# Shaping a minibinder against a Saccharibacillus thioredoxin family protein

The starting design is a 69-residue minibinder with two helices and two strands. It has no reliably modelled position on its target, a thioredoxin family protein from Saccharibacillus.

Target sequence: MRPPQHVRNSVRGQAGTCHLASRFHAGRRPQTRRGGAIAVVRESTERELLGWIEAGERRIIVFGHTPFCGTCRVARRMLEVVEQMNPEIDIYALDLNFAPEFIQKYRVRSTPSLSVFEPGTRGEPRTAYAMQSVPYLLDFIG

Starting design: MKEFEELYEKKYGLEKLKEMLEYYEKNPEYDGTAIFVNGGDNRIRKFSRETLRKMYKDFKKEVEYLKKQ

Here is the predicted structure of the unmutated complex.
Amino acid sequence: MRPPQHVRNSVRGQAGTCHLASRFHAGRRPQTRRGGAIAVVRESTERELLGWIEAGERRIIVFGHTPFCGTCRVARRMLEVVEQMNPEIDIYALDLNFAPEFIQKYRVRSTPSLSVFEPGTRGEPRTAYAMQSVPYLLDFIG
Amino acid sequence: MKEFEELYEKKYGLEKLKEMLEYYEKNPEYDGTAIFVNGGDNRIRKFSRETLRKMYKDFKKEVEYLKKQ
Repeated sequence: MRPPQHVRNSVRGQAGTCHLASRFHAGRRPQTRRGGAIAVVRESTERELLGWIEAGERRIIVFGHTPFCGTCRVARRMLEVVEQMNPEIDIYALDLNFAPEFIQKYRVRSTPSLSVFEPGTRGEPRTAYAMQSVPYLLDFIG
Repeated sequence: MKEFEELYEKKYGLEKLKEMLEYYEKNPEYDGTAIFVNGGDNRIRKFSRETLRKMYKDFKKEVEYLKKQ
């Protein structure tokens, strides 16, 4: 007879759901920066990235690049410094030759590009094409 | 020295072009949407599958020529 009642919901639901998210540091591997090698600015697929962006559960930062792009190589080195200095920043590389849906949906116009998708939004990302410096990129990412 | 660097760049580009052709064969809804950026022009461009096949053929011949040097 007891309605289980309201009890929940708001509170218990949060408690019940904190489980996986709080037990996981999804994508976390902070200790690996210390001793194990996780590739910084790691290469990812369009399918993975679109899935994470659609889920909207965390910030997704995408570095668009292509082969034979000298400015992409320079930008990548700067972004590697950004990621190494800021463990909470995860940057994913995407070869734009295999990302026609990403390009069309988010109107990517050139390479290199850096697109920042904030959690909880499925809207237009903030995209930068001028990879001027590490301080500029840190400010752009926010 | 320069010739060896050129061979490596073209061979890498050849493998990428082959992967792009295979991708667009499996995804016909994207025909006419392929992006290949050379080092002199960073704009995203659309290429037909026919254009990609021609680029692949041309790059393949050039790589084979450089291997004979």

All structures and shifts in binding described here are computational predictions, not experimental observations. Each variant is compared with the parent, the best design up to that point, and every change is made in the binder.

## Ile35 to Lys

What does a positive charge in the first strand do? Predicted binding is essentially unchanged. Neither design settles convincingly on the target, so there are no dependable contacts to compare. The parent keeps Ile35.

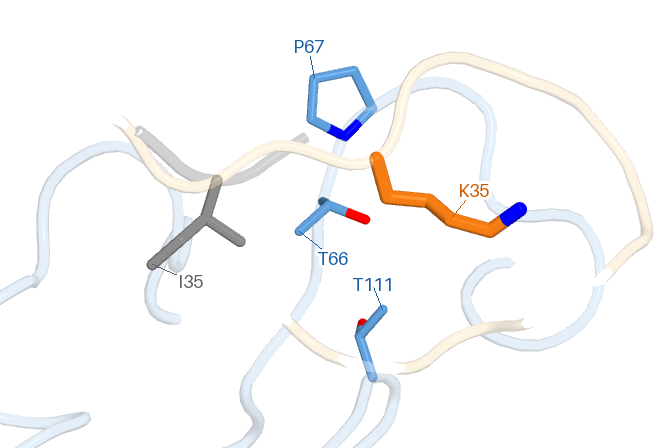
Ile35 to Lys near the target's Thr66, Pro67 and Thr111, with the parent overlaid on the new pose, the old side chain gray, the new one orange and target residues blue. Only one of the repeated predictions is pictured each time, with dashes for its possible hydrogen bonds; the text goes by what most predictions agree on, which may be fewer bonds.

## Tyr24 to Phe, Asn42 to Pro, Arg45 to Ala and Glu64 to Lys

How does the design take changes spread over both helices and the second strand? Predicted affinity falls. The binder's placement remains uncertain, so contacts cannot explain the loss, and the set is dropped.

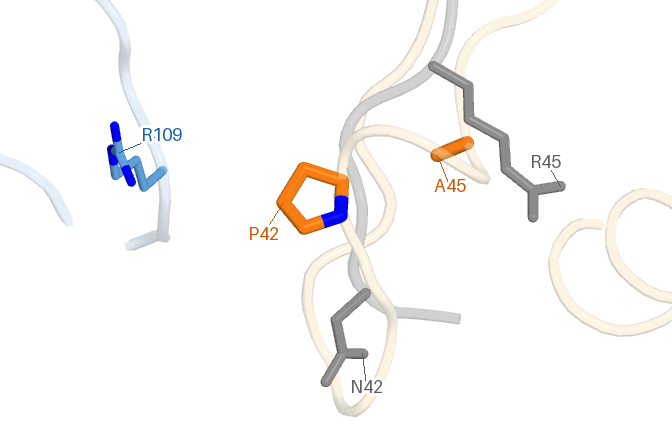
Asn42 to Pro and Arg45 to Ala near the target's Arg109, with the parent overlaid.

## Lys16 to Tyr

What happens when an aromatic ring replaces a lysine in the first helix? Predicted binding is greatly improved, and the binder now has a well-defined position. Tyr16 lies against the target's Pro67, Asp95 and Phe98 and hydrogen-bonds to its Asp95 and Asn97.

Tyrosine probably suits this mixed patch because it offers both a flat ring for nonpolar neighbours and a hydroxyl for polar ones. This variant becomes the parent.

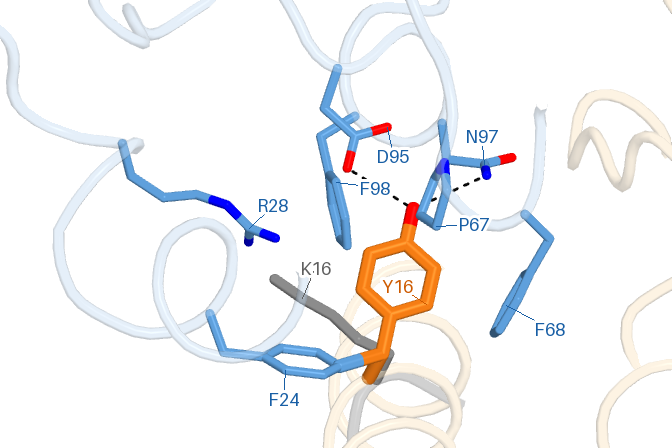
Lys16 to Tyr among the target's Pro67, Asp95, Asn97 and Phe98, with the parent overlaid.

## Glu15 to Ala, Tyr16 to Phe, Leu17 to Ile and Phe59 to Leu

What comes of altering three neighbours in the first helix and one residue in the second? The set is predicted to weaken binding sharply, and the defined pose disappears. Of these positions, only Tyr16 touches the target steadily in the parent. Loss of its hydroxyl is therefore the likeliest cause, although that change is not tested alone. The parent stays.

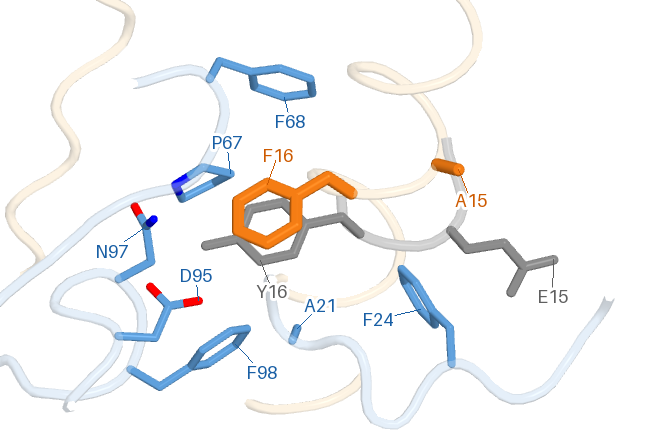
Tyr16 to Phe and Glu15 to Ala near the target's Pro67, Asp95, Asn97 and Phe98.

## Glu6 to Asp, Ile35 to Arg and Phe36 to Ile

How does a shorter acid in the first helix fare alongside two first-strand changes? The combination is predicted to be harmless. Ile35 had met the target's Thr66 and Leu96, with a backbone hydrogen bond to its Asn97, while Phe36 had met the target's Phe68. Both replacements only graze that asparagine.

The binder shifts, however, bringing its Asn42 against the target's Thr111 and its Ile44 against the target's Ile103. These gains may offset the losses. The changes are not kept.

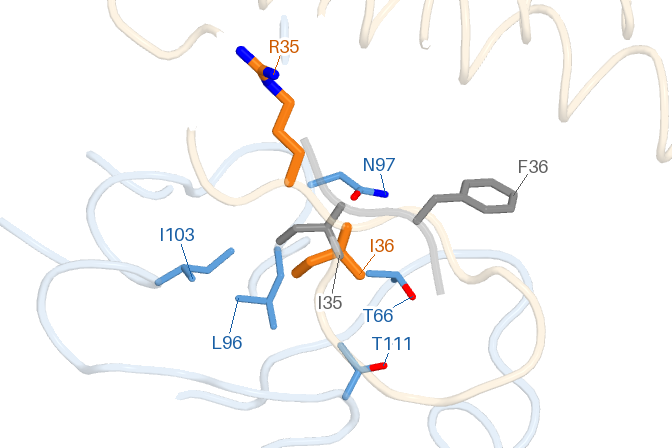
Ile35 to Arg and Phe36 to Ile near the target's Thr66, Leu96 and Asn97, with the parent overlaid.

## Gly13 to Ala, Ile35 to Pro and Gly39 to Pro

What follows from restricting the backbone in the first helix, the first strand and the loop after it? Predicted affinity rises. Where Gly13 only brushed the target's Phe24, Ala13 rests on its Phe68. Pro35 exchanges isoleucine's contacts for packing against the target's Asn97 and Ile103, while Pro39, like the glycine, just reaches the target's Phe68.

In the shifted pose, the binder's Val37, Asn42 and Ile44 gain packing and its Phe36 loses some. Replacing flexible glycines may also lower the cost of holding the bound shape, but no single change can take the credit. All three carry forward.

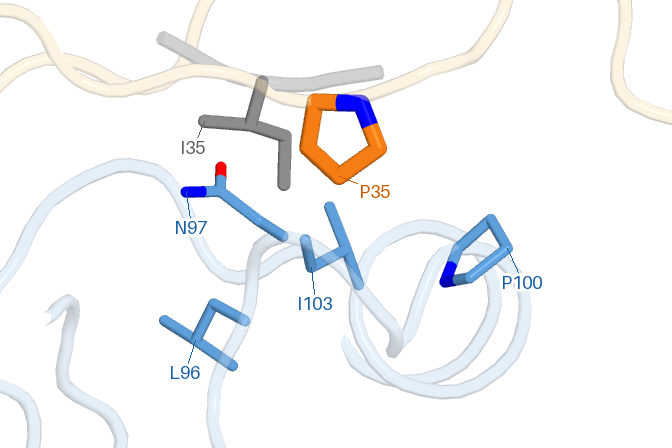
Ile35 to Pro beside the target's Leu96, Asn97, Pro100 and Ile103, with the parent overlaid.

## Lys46 to Thr

Does a shorter, uncharged residue in the second strand matter? It is predicted to impair binding. The pose moves, but neither side chain has a lasting target partner, so the contacts leave the loss unexplained. Lys46 stays.

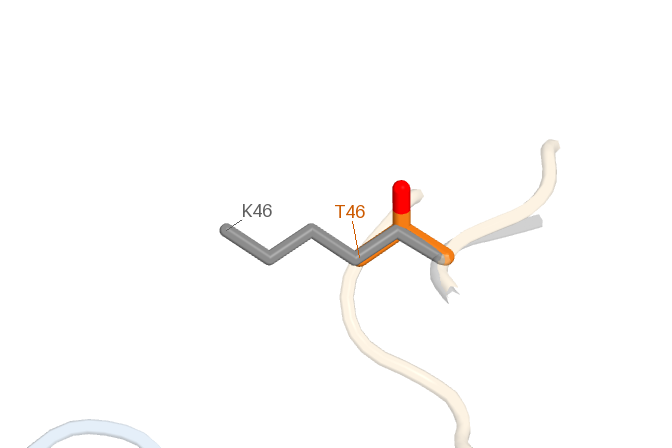
Lys46 to Thr, with the parent overlaid and no target residue near enough to draw.

## Asn38 to Asp, Phe47 to Ile and Asp58 to Glu

What does one change in each strand and one in the second helix produce? Predicted binding is improved. None of the old residues holds a steady contact, and of the new ones only Asp38 reaches the target, lightly, at Arg2 and His6.

The benefit may come from repositioning. The binder's Val37 gains packing with the target's Leu96 and a backbone hydrogen bond to its Asn97. The binder's Pro35 trades the target's Asn97 for Pro100, while its Tyr30 loses a hydrogen bond to the target's Glu101. This variant is the new parent.

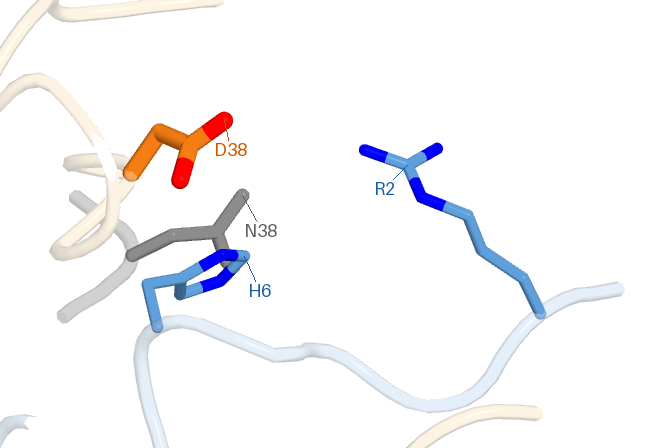
Asn38 to Asp near the target's Arg2 and His6, with the parent overlaid.

## Glu19 to Asp

What if this first-helix acid is one carbon shorter? Predicted affinity holds about level. Either side chain leans on the target's Phe98, so length seems to matter little in this parent, even though the binder shifts and its Met55 leaves the target's Pro4. Glu19 is retained.

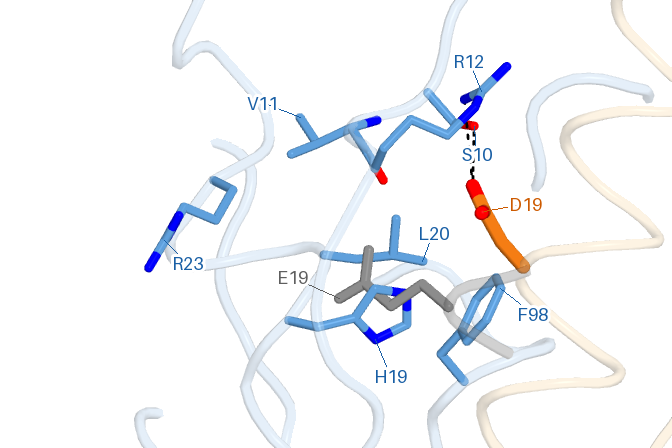
Glu19 to Asp with target residues including Arg12, Arg23 and Phe98.

## Arg45 to Glu

How does the second strand respond to a charge reversal? Predicted binding is about the same. Neither residue engages the target steadily. Elsewhere, the binder's Tyr16 picks up the target's Phe24 as its Met55 loses the target's Pro4. The parent stands.

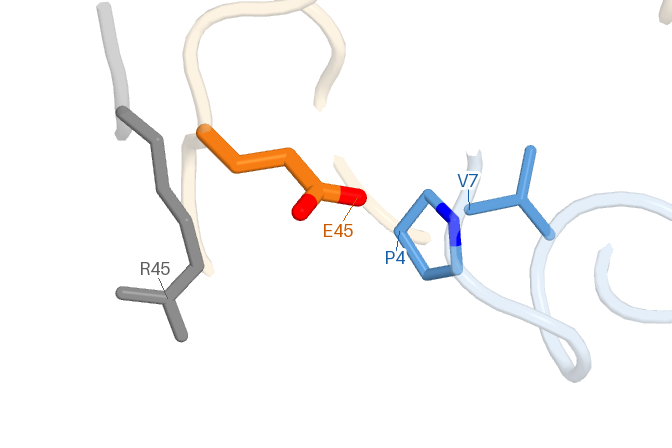
Arg45 to Glu near the target's Pro4 and Val7.

## Thr33 to Ser, Arg45 to Glu, Lys54 to Glu and Phe59 to Leu

What does the same reversal do together with a loop change and two in the second helix? The set is predicted to strengthen binding. Glu45 now forms a salt bridge with the target's Arg23. Ser33 stays out of steady contact, Glu54 skims the target's Leu20, and Leu59 grazes the target's Ala21, whereas Phe59 had rested on its Val7.

As the pose adjusts, the binder's Ala13 and Leu17 gain the target's Phe24, and its Tyr12 gains the target's Pro30. Since Glu45 alone made little difference, the benefit appears to need at least one of its companions. All four are kept.

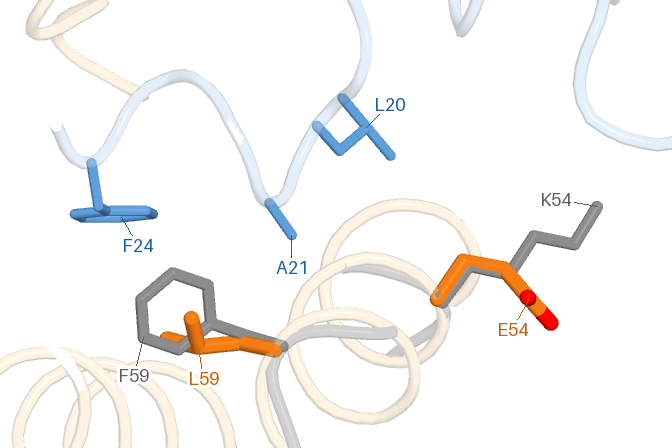
Phe59 to Leu and Lys54 to Glu near the target's Leu20, Ala21 and Phe24, with the parent overlaid.

## Phe36 to Tyr, Pro39 to Lys, Arg43 to Val and Glu54 to Asp

What results from changing both strands, their connecting loop and the second helix? Predicted affinity falls steeply. In the parent, Phe36 and Pro39 both sit against the target's Arg23 and Phe24, and Pro39 also meets its Phe68. Tyr36 merely brushes the target's Asn97, and Lys39 has no stable partner. Val43 keeps arginine's faint contacts, while Asp54 loses glutamate's.

Lost packing around the target's Phe24 is a plausible cause, perhaps worsened by placing lysine near its Arg23. The variant is set aside.

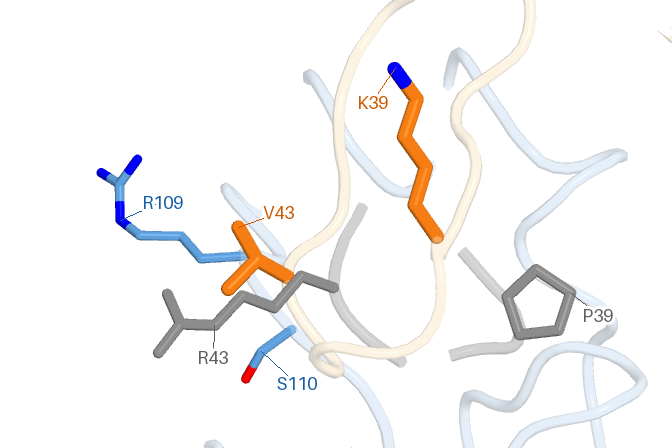
Pro39 to Lys and Arg43 to Val with the target's Arg109 and Ser110, and the parent overlaid.

## Glu19 to Lys

What if this first-helix position turns positive? The change is predicted to be very harmful. In the current parent, Glu19 forms a salt bridge with the target's Arg33 and lies against its Phe98. Lysine loses the bridge and scarcely reaches the ring, and the binder's Pro35, Val37 and Pro39 also lose packing. Since aspartate was tolerated in an earlier parent, charge probably matters more than length. Glu19 stays.

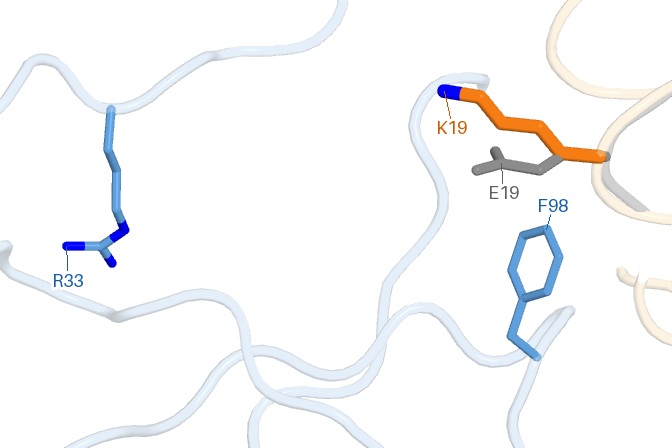
Glu19 to Lys beside the target's Arg33 and Phe98.

## Ile44 to Glu

How does an acid fare in place of a nonpolar second-strand residue? Predicted binding is greatly reduced. Ile44 nestles among the target's Ile103, Val108, Arg109 and Ser110, and pairs backbone to backbone with that arginine. Glu44 holds none of these contacts, and the binder's Tyr12 loses packing as the pose moves. Burying a charge here probably costs too much, even with an arginine nearby. The parent keeps Ile44.

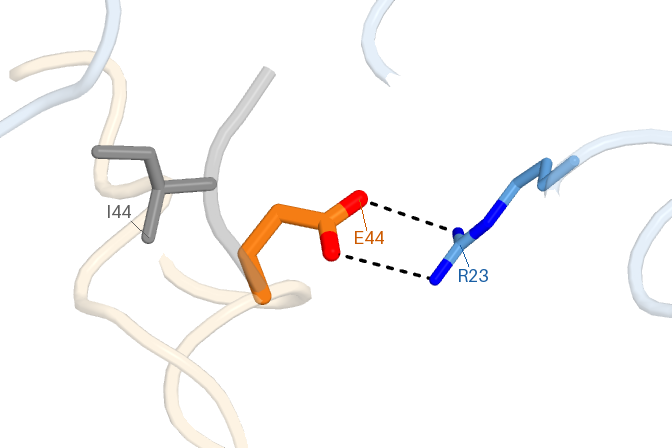
Ile44 to Glu with the target's Arg23, and the parent overlaid.

## Glu6 to Asn, Glu19 to Gln, Pro39 to Arg and Arg43 to Ile

What happens when two first-helix acids become amides while the loop and second strand also change? The set is predicted to impair binding severely. Asn6 loses glutamate's contact with the target's Ala26, Gln19 lacks the bridge to the target's Arg33, and Arg39 gives up all of proline's packing. Ile43 remains peripheral, and the binder's Val37 parts from the target's Leu96 and Asn97.

This fits the earlier losses involving binder positions 19 and 39, though their shares cannot be separated. None of the changes is kept.

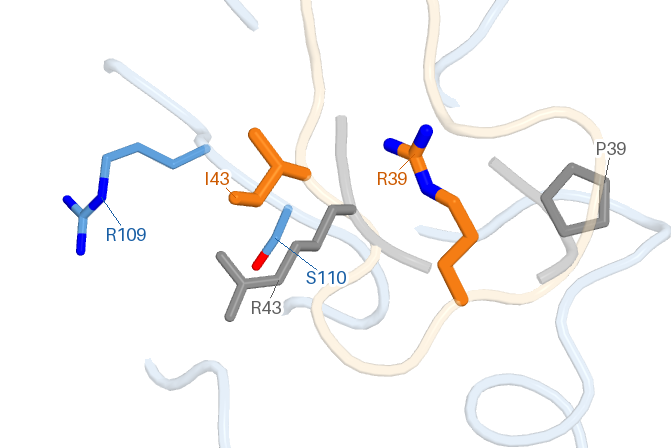
Pro39 to Arg and Arg43 to Ile with the target's Arg109 and Ser110, and the parent overlaid.

## Val37 to Ile

What does one extra carbon in the first strand do? Predicted binding is reduced. Both residues touch the target's Thr66, Leu96, Asn97 and Thr111 and make the same backbone hydrogen bond, so local contacts do not explain the result.

The added bulk may act at a distance. The binder's Glu19 loses its bridge to the target's Arg33 and its Asn42 leaves the target's Cys69, although its Lys10 gains the target's His25. Val37 remains.

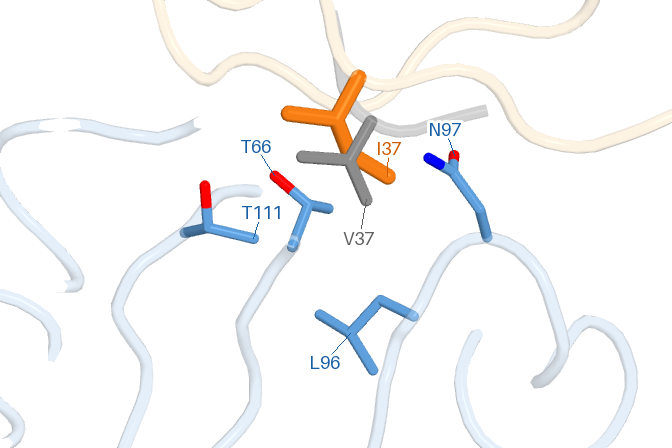
Val37 to Ile among the target's Thr66, Leu96, Asn97 and Thr111.

## The resulting design

The best design overall is the variant that adds Ser33, Glu45, Glu54 and Leu59 to the inherited Ala13, Tyr16, Pro35, Asp38, Pro39, Ile47 and Glu58. Its predicted binding is far stronger than that of the starting design, and its interface is modelled with confidence.

Final sequence: MKEFEELYEKKYALEYLKEMLEYYEKNPEYDGSAPFVDPGDNRIEKISRETLREMYKELKKEVEYLKKQ

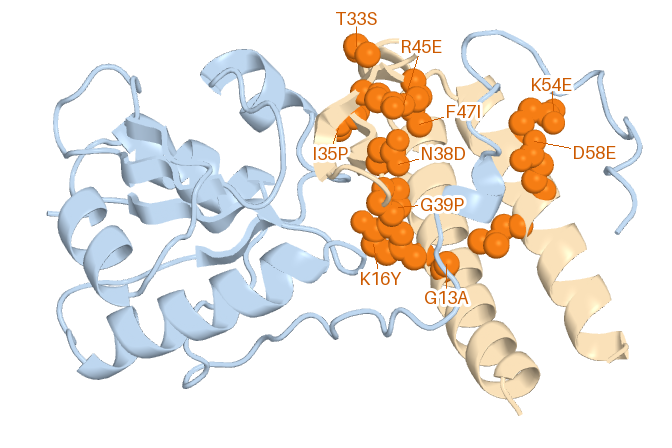
The whole final complex, with the target pale blue, the binder pale orange and side chains that differ from the start as orange spheres.

## What this target wants from a binder

The predictions most clearly favor tyrosine at binder position 16, packing among the target's Pro67, Phe68 and Phe98 and hydrogen-bonding to its Asp95 and Asn97. On the same helix, they favor an acid at 19 facing the target's Arg33. The binder's nonpolar Ala13 and Leu17 cover the target's Phe24, though neither is tested alone.

Along the strands, they favor valine at binder position 37, against the target's Thr66 and Leu96, and a nonpolar side chain such as isoleucine at 44, against its Ile103 and Val108. Prolines at binder positions 35 and 39, and acids at 38 and 45 that both end up bridging to the target's Arg23, draw their support only from combined changes.

The predictions argue against lysine at binder position 19, an acid at 44 and extra bulk at 37, and, for unclear reasons, threonine at 46. Less directly, they warn against removing the hydroxyl of the binder's Tyr16 or replacing its Pro39 with a long, positively charged side chain.